A methionine on a helix, just before the chain turns into a loop, is the landmark of our site. The target is a stress-response A/B barrel domain-containing protein from Stachybotrys, possibly just one domain of it, and the binder is an antibody Fv. Every binding outcome here comes from computation, and none from measurement.

Here is the target: MAVIHIVLFKFKAAVSQSHKSTFMSQLKALRMLPCVLDNLLFVGGPSITTPIEKSQGYEISLVSFHPDADALAAVTSTYLWPYKEDVVRFDFEVPEDDEEVLRGLARLWVKDTNA

And here is the starting antibody: VH: QVQLTESGPGLVAPSQSLSITCTVSGFSLTIFNVHWVRQPPGKGLEWLVVISGVDVTHYNSALKSRLSISKDNSKSQVFLKMNSLQTDDTAMYYCARGNSMDYWGQGTTLTVSS VL: DIELTQSPATLSVTPGDSVSLSCRASQSIGKFLHWYQQKSHESPRLLIKYVSTLESGIPSRFSGSGSGTDFTLSINSVETEDFGMYFCQQARELELTFGGGTKLEIK

The two are predicted to dock like this:
Amino acid sequence: MAVIHIVLFKFKAAVSQSHKSTFMSQLKALRMLPCVLDNLLFVGGPSITTPIEKSQGYEISLVSFHPDADALAAVTSTYLWPYKEDVVRFDFEVPEDDEEVLRGLARLWVKDTNA
Amino acid sequence: QVQLTESGPGLVAPSQSLSITCTVSGFSLTIFNVHWVRQPPGKGLEWLVVISGVDVTHYNSALKSRLSISKDNSKSQVFLKMNSLQTDDTAMYYCARGNSMDYWGQGTTLTVSS
Amino acid sequence: DIELTQSPATLSVTPGDSVSLSCRASQSIGKFLHWYQQKSHESPRLLIKYVSTLESGIPSRFSGSGSGTDFTLSINSVETEDFGMYFCQQARELELTFGGGTKLEIK
């Protein structure tokens, strides 16, 4: 069963934008790890949520896809961030009937190059 | 359309250096990692090195002292350099994209001979 | 290093036969295994990723199974375009490694 890993990061008040940019680059470096399914690892921020208060101060997100739970454990053991205030994690197995949706996502940027 | 194309010198004398280029199109080098893999004539595949979208690298440990990888994102090019060539470095050299190596170039032949 | 042992080294068959190719890992790699096909004078082509997920455009006569240390590529009713080399590759850890290959040839 493929696993989806979702992490939201909230930073201490003193953290500079350059430290946050470095952290985003460090998270993107995880994309090439073999435990990441088809390079499917997204790092995003700032939040575009309206009203912004619903983001509850979380500024950076990571969403990644893994072939199984053991692959997820390999990713989570490789990163740490000394400047974060708080982290929210939510991991789940992709339901069997949704796996075709996931495979379609993996093809999107290849398909765009045929236009 | 995703495409990778290798180019290199073809014939090189022993003890010299290899410099080969992988030119890519249809995807961003800032997103996808690129691997180099070689295949000696009539033999199997040997993984050499990977560079990530954010320039993190990992090398085959047996060859690490002789290999370097770099890239130019604006030119869509990945560069492989290998020093101190010997005749057993004779092989087809491929570049390939991504964690599952879903796209490969046609390869470029290197012959190391006096 | 994680070693992959492929067997048999050569498999001679008649078109229409069904075949199985074996790949064995020296330690557990979970489902981190890919299969590639390489025809004469061509580059490797990804067939199957993560043991059993068929790459887009690969015929359904190809299938993969296994986990841990023992893996199988199956071809149901071999066609003439299927002859060539087949390689497994572990994707559990960097440094990546390939098996030695199985040659599928016409009997």

We number residues sequentially along each chain, without an antibody numbering scheme. That methionine is Met32, and at the start it touches heavy-chain Asn33, Val50, Ser52, Val56 and Asn99. The light chain lies against target Pro34 through Asp38, and against Pro67 and Ala71.

## Mutant 1

We begin with heavy-chain p.Val56Ala and light-chain p.Phe32Ala/p.Leu94Pro. Predicted affinity falls steeply, and no reliable pose emerges. Heavy-chain Val56 normally rests on target Met32, light-chain Leu94 on Pro34, and light-chain Phe32 on Pro34, Cys35, Pro67 and Ala71. Trimming all three probably removes too much hydrophobic surface, though we cannot apportion the blame.

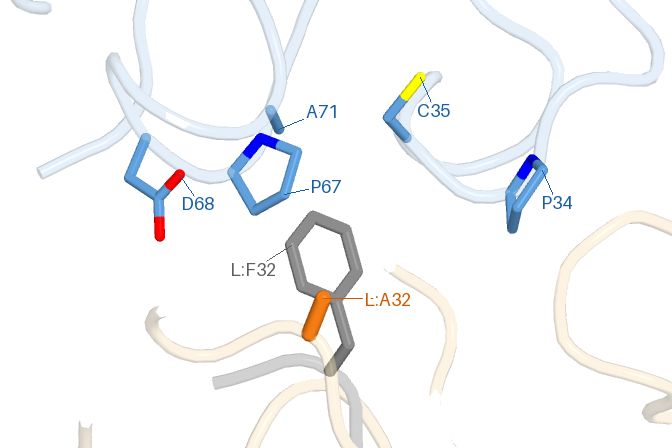
Light-chain p.Phe32Ala near target Pro34, Cys35, Pro67 and Ala71, with the old side chain gray, the new one orange and target residues blue. Throughout, dashed lines are the polar contacts of just the one model drawn; a bond that most other predictions lack is treated as absent in the text.

## Mutant 2

Heavy-chain p.Arg97Gln/p.Gly98Asp with light-chain p.Thr53Ile/p.Glu93Ala is predicted to be severely damaging, again without a trustworthy pose. The original residues at most graze the target, so lost contacts explain little. Perhaps heavy-chain Arg97 and Gly98 help shape CDR-H3.

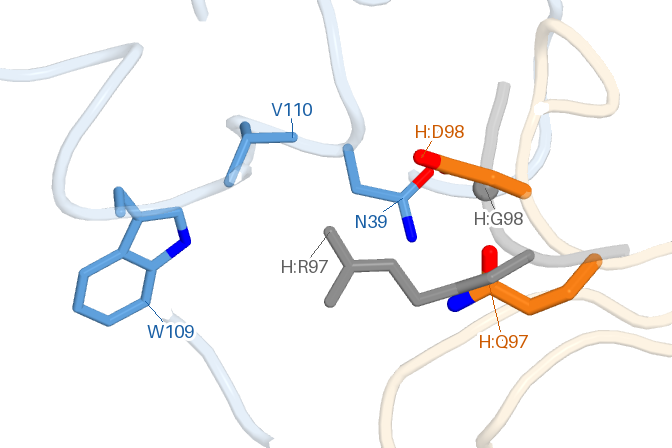
Heavy-chain p.Arg97Gln/p.Gly98Asp near target Asn39, Trp109 and Val110.

## Mutant 3

Heavy-chain p.Phe32Ile/p.Val56Thr comes out ahead in the prediction and becomes the best design so far. In CDR-H1, Ile32 keeps the ring's contact with target Asn39, while neighbouring Ile31 gains a backbone hydrogen bond to target Arg31. In CDR-H2, Thr56 leans on target Ala29 where valine met Met32. The loops may fit the helix more closely, through either swap or both.

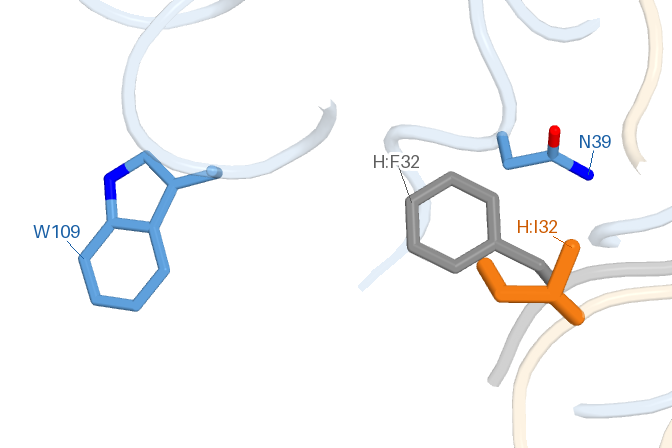
Heavy-chain p.Phe32Ile beside target Asn39 and Trp109.

## Mutant 4

A single swap, heavy-chain p.Ser52Gly, is expected to enhance affinity, and we keep it. Serine presses against target Met32, whereas glycine only brushes it. Heavy-chain Thr56 now reaches Met32, and heavy-chain Ile31 trades its new hydrogen bond for contact with target Trp109. Removing a side chain seems to let its neighbours settle around the methionine.

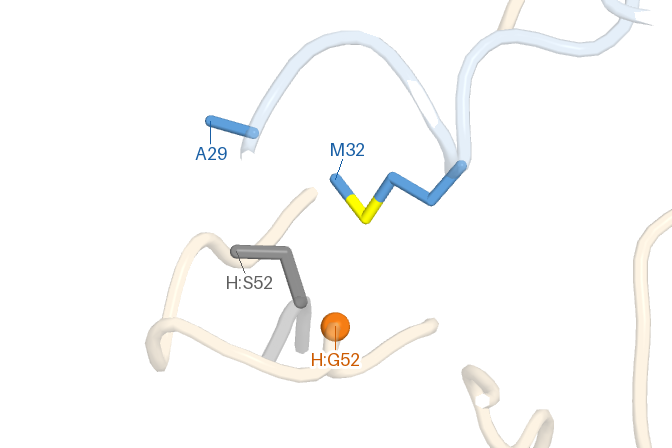
Heavy-chain p.Ser52Gly beside target Ala29 and Met32.

## Mutant 5

With heavy-chain p.Ile31Thr/p.Val54Ile and light-chain p.Val51Ala/p.Glu93Ser, predicted affinity falls sharply. Heavy-chain Ile31 lies against target Arg31, Trp109 and Thr113, but the smaller, polar threonine merely skims Arg31. The bulkier heavy-chain Ile54 keeps target Ala29 and exchanges Lys28 for Ser25. Heavy-chain Ile32 also loses target Asn39, and Asn99 loses Met32. The light-chain positions hardly engage the target, so suspicion rests on the heavy chain.

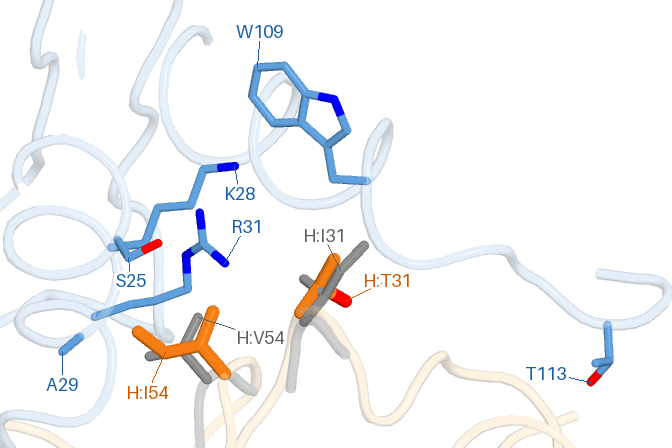
Heavy-chain p.Ile31Thr/p.Val54Ile with target Ser25, Lys28, Ala29, Arg31, Trp109 and Thr113.

## Mutant 6

Heavy-chain p.Phe27Glu/p.Asn99His finishes far behind in the prediction. Look at what Asn99 does from CDR-H3: it hydrogen-bonds to the backbone of target Arg31, Leu33 and Val36, and to Asn39. Its compact amide both donates and accepts bonds, which suits exposed backbone. Histidine touches target Met32 and Pro34 but bonds only to the Met32 backbone. Glu27 loses the phenylalanine's faint contacts, and heavy-chain Ile31 and Ile32 let go of target Trp109 and Asn39. The broken network is the likeliest cause.

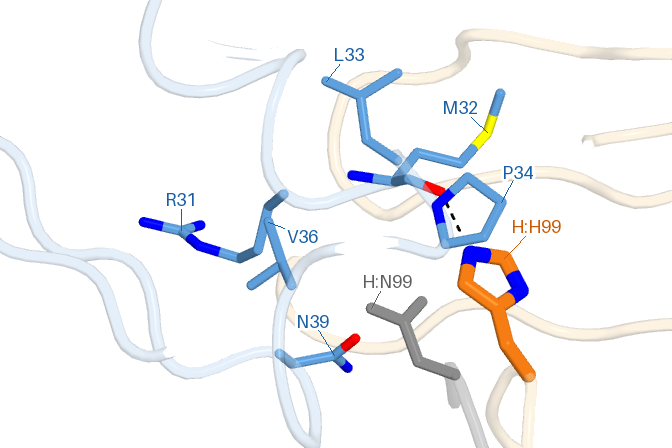
Heavy-chain p.Asn99His among target Arg31, Met32, Leu33, Pro34, Val36 and Asn39.

## Mutant 7

Pairing heavy-chain p.Asn99Arg with light-chain p.Ser56Ile is expected to reduce affinity drastically, and yields no dependable pose. Light-chain Ser56 only grazes target Arg107, so position 99 is the stronger suspect. Arginine has plenty of hydrogen-bond donors, but is probably too long to place them where asparagine does.

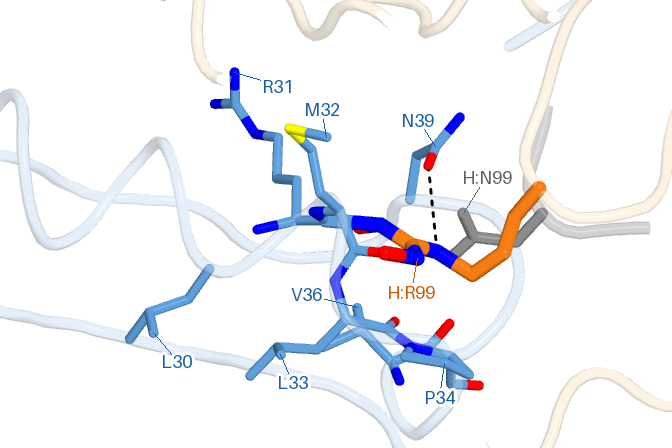
Heavy-chain p.Asn99Arg against the target stretch from Leu30 to Asn39.

## Mutant 8

Next, heavy-chain p.Gly26Asp/p.Asn99Ser/p.Ser100Ala with light-chain p.Ser56Arg is predicted to be damaging. Ser99 keeps hydrogen bonds to target Val36 and Asn39, but loses those to Arg31 and Leu33. Ala100 lacks the hydroxyl that bonds to target Asp38, and light-chain Lys49 and Tyr50 also lose contacts there. Heavy-chain Asp26 and light-chain Arg56 stay peripheral. New contacts elsewhere, including light-chain Tyr50 with the target Pro34 backbone, apparently cannot compensate.

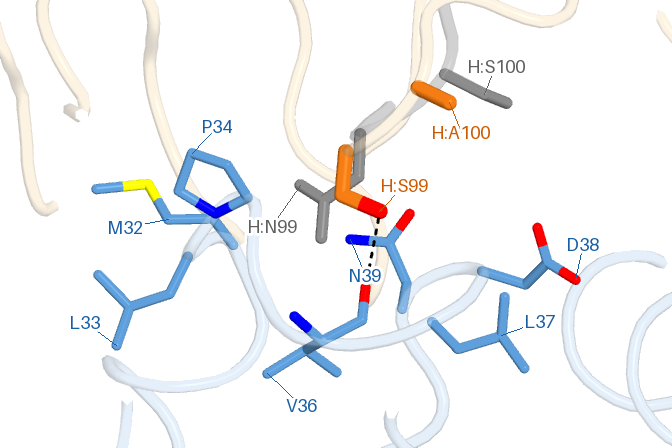
Heavy-chain p.Asn99Ser/p.Ser100Ala near target Leu33, Val36, Asp38 and Asn39.

## Mutant 9

Light-chain p.Lys31Arg/p.Phe32Leu/p.Val51Ala/p.Glu95Gln is predicted to be advantageous, and all four swaps carry forward. In CDR-L1, lysine just brushes target Asp68, while arginine hydrogen-bonds to the Pro67 backbone. Leu32 covers less than the ring but stays on target Cys35 and Pro67, preserving a hydrophobic contact. Positions 51 and 95 have no lasting contacts, and heavy-chain Phe27 gains a backbone bond to target Asn114. Arginine's reach is a plausible contributor, though untested alone.

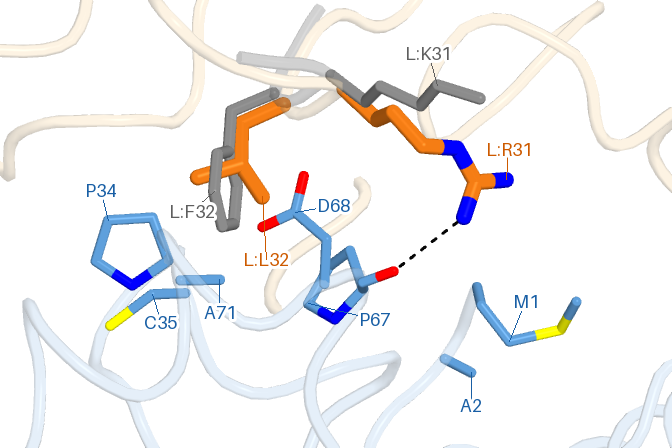
Light-chain p.Lys31Arg/p.Phe32Leu near target Pro34, Cys35, Pro67, Asp68 and Ala71.

## Mutant 10

Light-chain p.Glu93Thr is predicted to be tolerated, with essentially no change, so we retain glutamate. Either residue in this CDR-L3 position only skims target Pro34, suggesting that the charge matters little here.

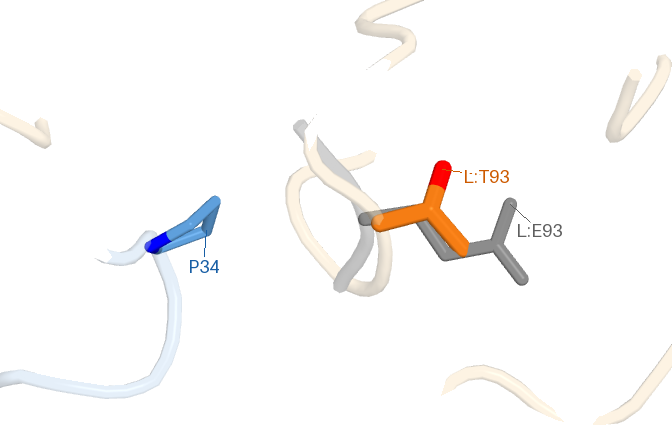
Light-chain p.Glu93Thr beside target Pro34.

## Mutant 11

For heavy-chain p.Thr56Asn/p.Met101Leu with light-chain p.Ser52Thr, predicted affinity rises, giving a new best design so far. Heavy-chain Asn56 keeps threonine's contact with target Met32, adds Ala29, and hydrogen-bonds to the Ala29 backbone. The other two positions stay clear of the target, so the amide is our likeliest explanation. The gain comes even though heavy-chain Phe27 and Ser100 lose their bonds to target Asn114 and Asp38.

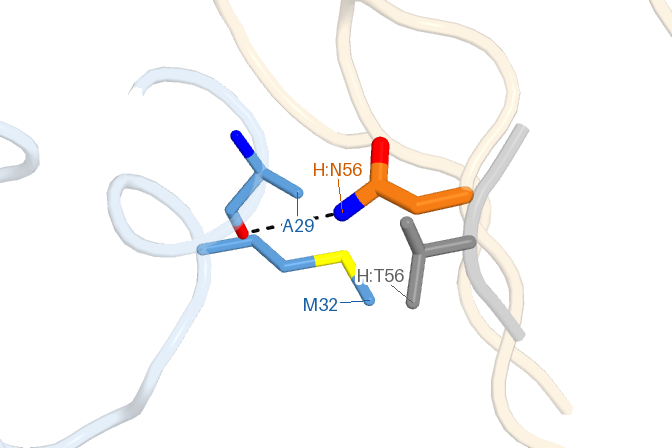
Heavy-chain p.Thr56Asn beside target Ala29 and Met32.

## Mutant 12

Light-chain p.Ala91Gly comes out level in the prediction and is not adopted. Alanine and glycine both sit at the fringe of target Pro34 and Cys35, so the methyl group appears to add little.

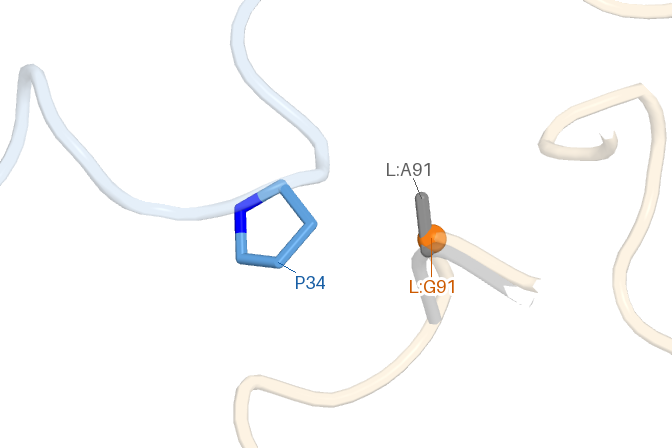
Light-chain p.Ala91Gly beside target Pro34.

## Mutant 13

Heavy-chain p.Ile51Tyr/p.Gly52Ile is expected to reduce affinity greatly. Tyr51, like the isoleucine before it, scarcely meets target Met32. Ile52 does press on Met32 and Leu33, but the pose shifts. Heavy-chain Asn99 picks up target Pro34, while heavy-chain Ile31, Ile32 and Val50 lose target Arg31, Asn39 and Met32, respectively. Filling the space beside the methionine probably displaces the antibody.

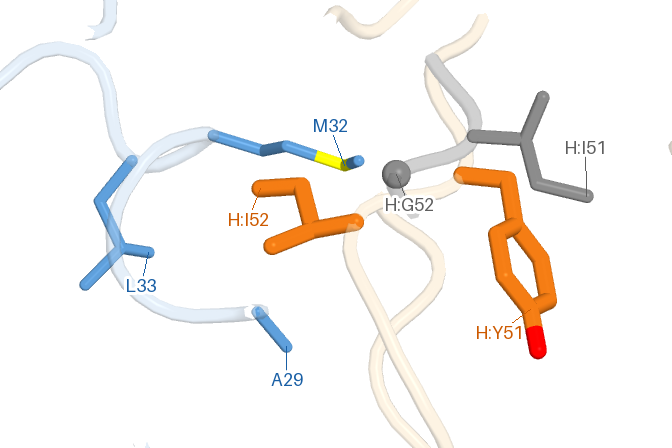
Heavy-chain p.Ile51Tyr/p.Gly52Ile near target Ala29, Met32 and Leu33, with the old binder laid onto the new pose.

## Mutant 14

Heavy-chain p.Ile32Tyr/p.Gly52Ala/p.Thr57Ser with light-chain p.Ala91Pro lands far behind in the prediction, with no credible pose. Tyrosine puts a ring where heavy-chain Ile32 fits against target Asn39 and Trp109, and alanine restores a side chain beside Met32. The other two positions start with only glancing contacts, though proline could distort CDR-L3. Crowding is a reasonable guess, but the cause is unresolved.

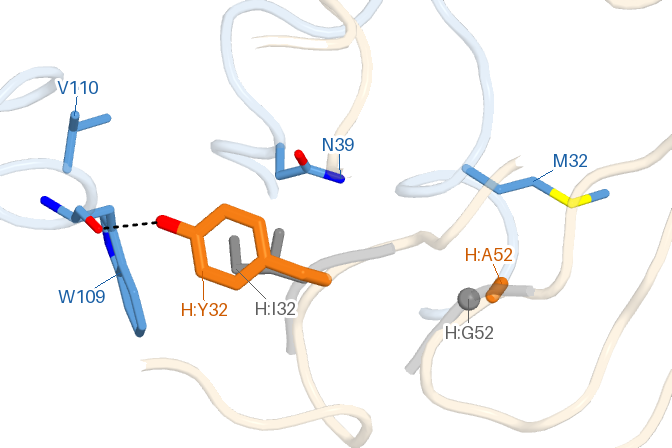
Heavy-chain p.Ile32Tyr/p.Gly52Ala near target Met32, Asn39, Trp109 and Val110.

## Mutant 15

Heavy-chain p.Ile31Val/p.Gly98Arg/p.Asn99Pro is predicted to be damaging. Val31 holds target Trp109 but loses Arg31. Arg98 goes from glycine's faint touch on target Asn39 to contact and a backbone hydrogen bond with Asp38. Pro99, however, has neither a side-chain amide nor a backbone NH, and simply rests on target Pro34. One new bond seemingly cannot replace the asparagine's network.

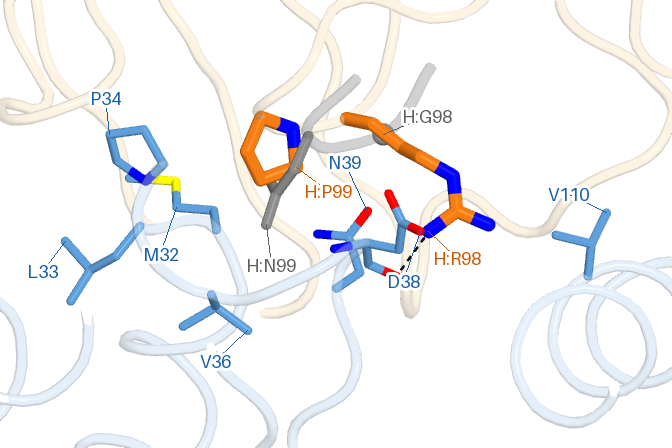
Heavy-chain p.Gly98Arg/p.Asn99Pro near target Met32, Pro34, Val36, Asp38 and Asn39.

## The design and its target

Our overall best is mutant 11, which comes out far ahead of the start in the prediction, with a confidently modelled interface. It carries heavy-chain p.Phe32Ile/p.Ser52Gly/p.Val56Asn/p.Met101Leu and light-chain p.Lys31Arg/p.Phe32Leu/p.Val51Ala/p.Ser52Thr/p.Glu95Gln.

Here is its sequence: VH: QVQLTESGPGLVAPSQSLSITCTVSGFSLTIINVHWVRQPPGKGLEWLVVIGGVDNTHYNSALKSRLSISKDNSKSQVFLKMNSLQTDDTAMYYCARGNSLDYWGQGTTLTVSS VL: DIELTQSPATLSVTPGDSVSLSCRASQSIGRLLHWYQQKSHESPRLLIKYATTLESGIPSRFSGSGSGTDFTLSINSVETEDFGMYFCQQARELQLTFGGGTKLEIK

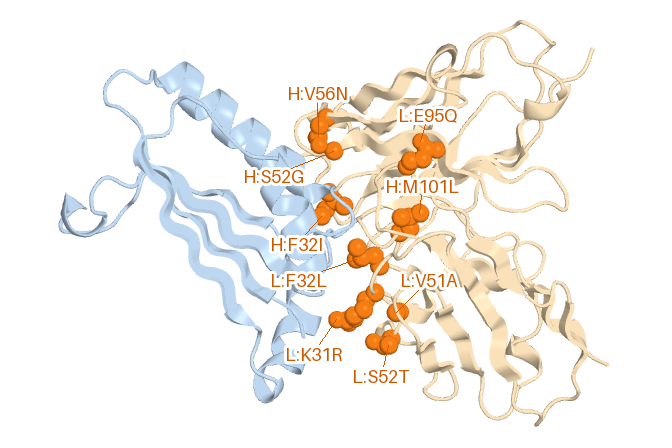
The final complex, with the target pale blue, the binder pale orange and side chains that differ from the start as orange spheres.

So what does this target want? The predictions favor asparagine at heavy-chain 99, bonding to the loop after target Met32. Every mutant replacing it falls behind, although each carries other swaps too. Around Met32, they favor heavy-chain Asn33, Val50 and Asn56, with glycine leaving room at 52, the only gain traced to a single swap. Branched hydrophobic residues suit the flanks: heavy-chain Ile31 and Ile32 against target Trp109, and Val54 against Lys28 and Ala29.

On the light chain, the favored design uses leucines at 32 and 94 to cover the target's Pro34, Cys35 and Pro67 patch, and Arg31 to reach the Pro67 backbone. Lys49 and Tyr50, never varied, hold target Asp38 through a salt bridge and a backbone hydrogen bond. Positions 91 and 93 accept the modest swaps tried singly.

The predictions argue against trimming several hydrophobic contacts at once, adding bulk at heavy-chain 52, and giving up the amide at heavy-chain 99.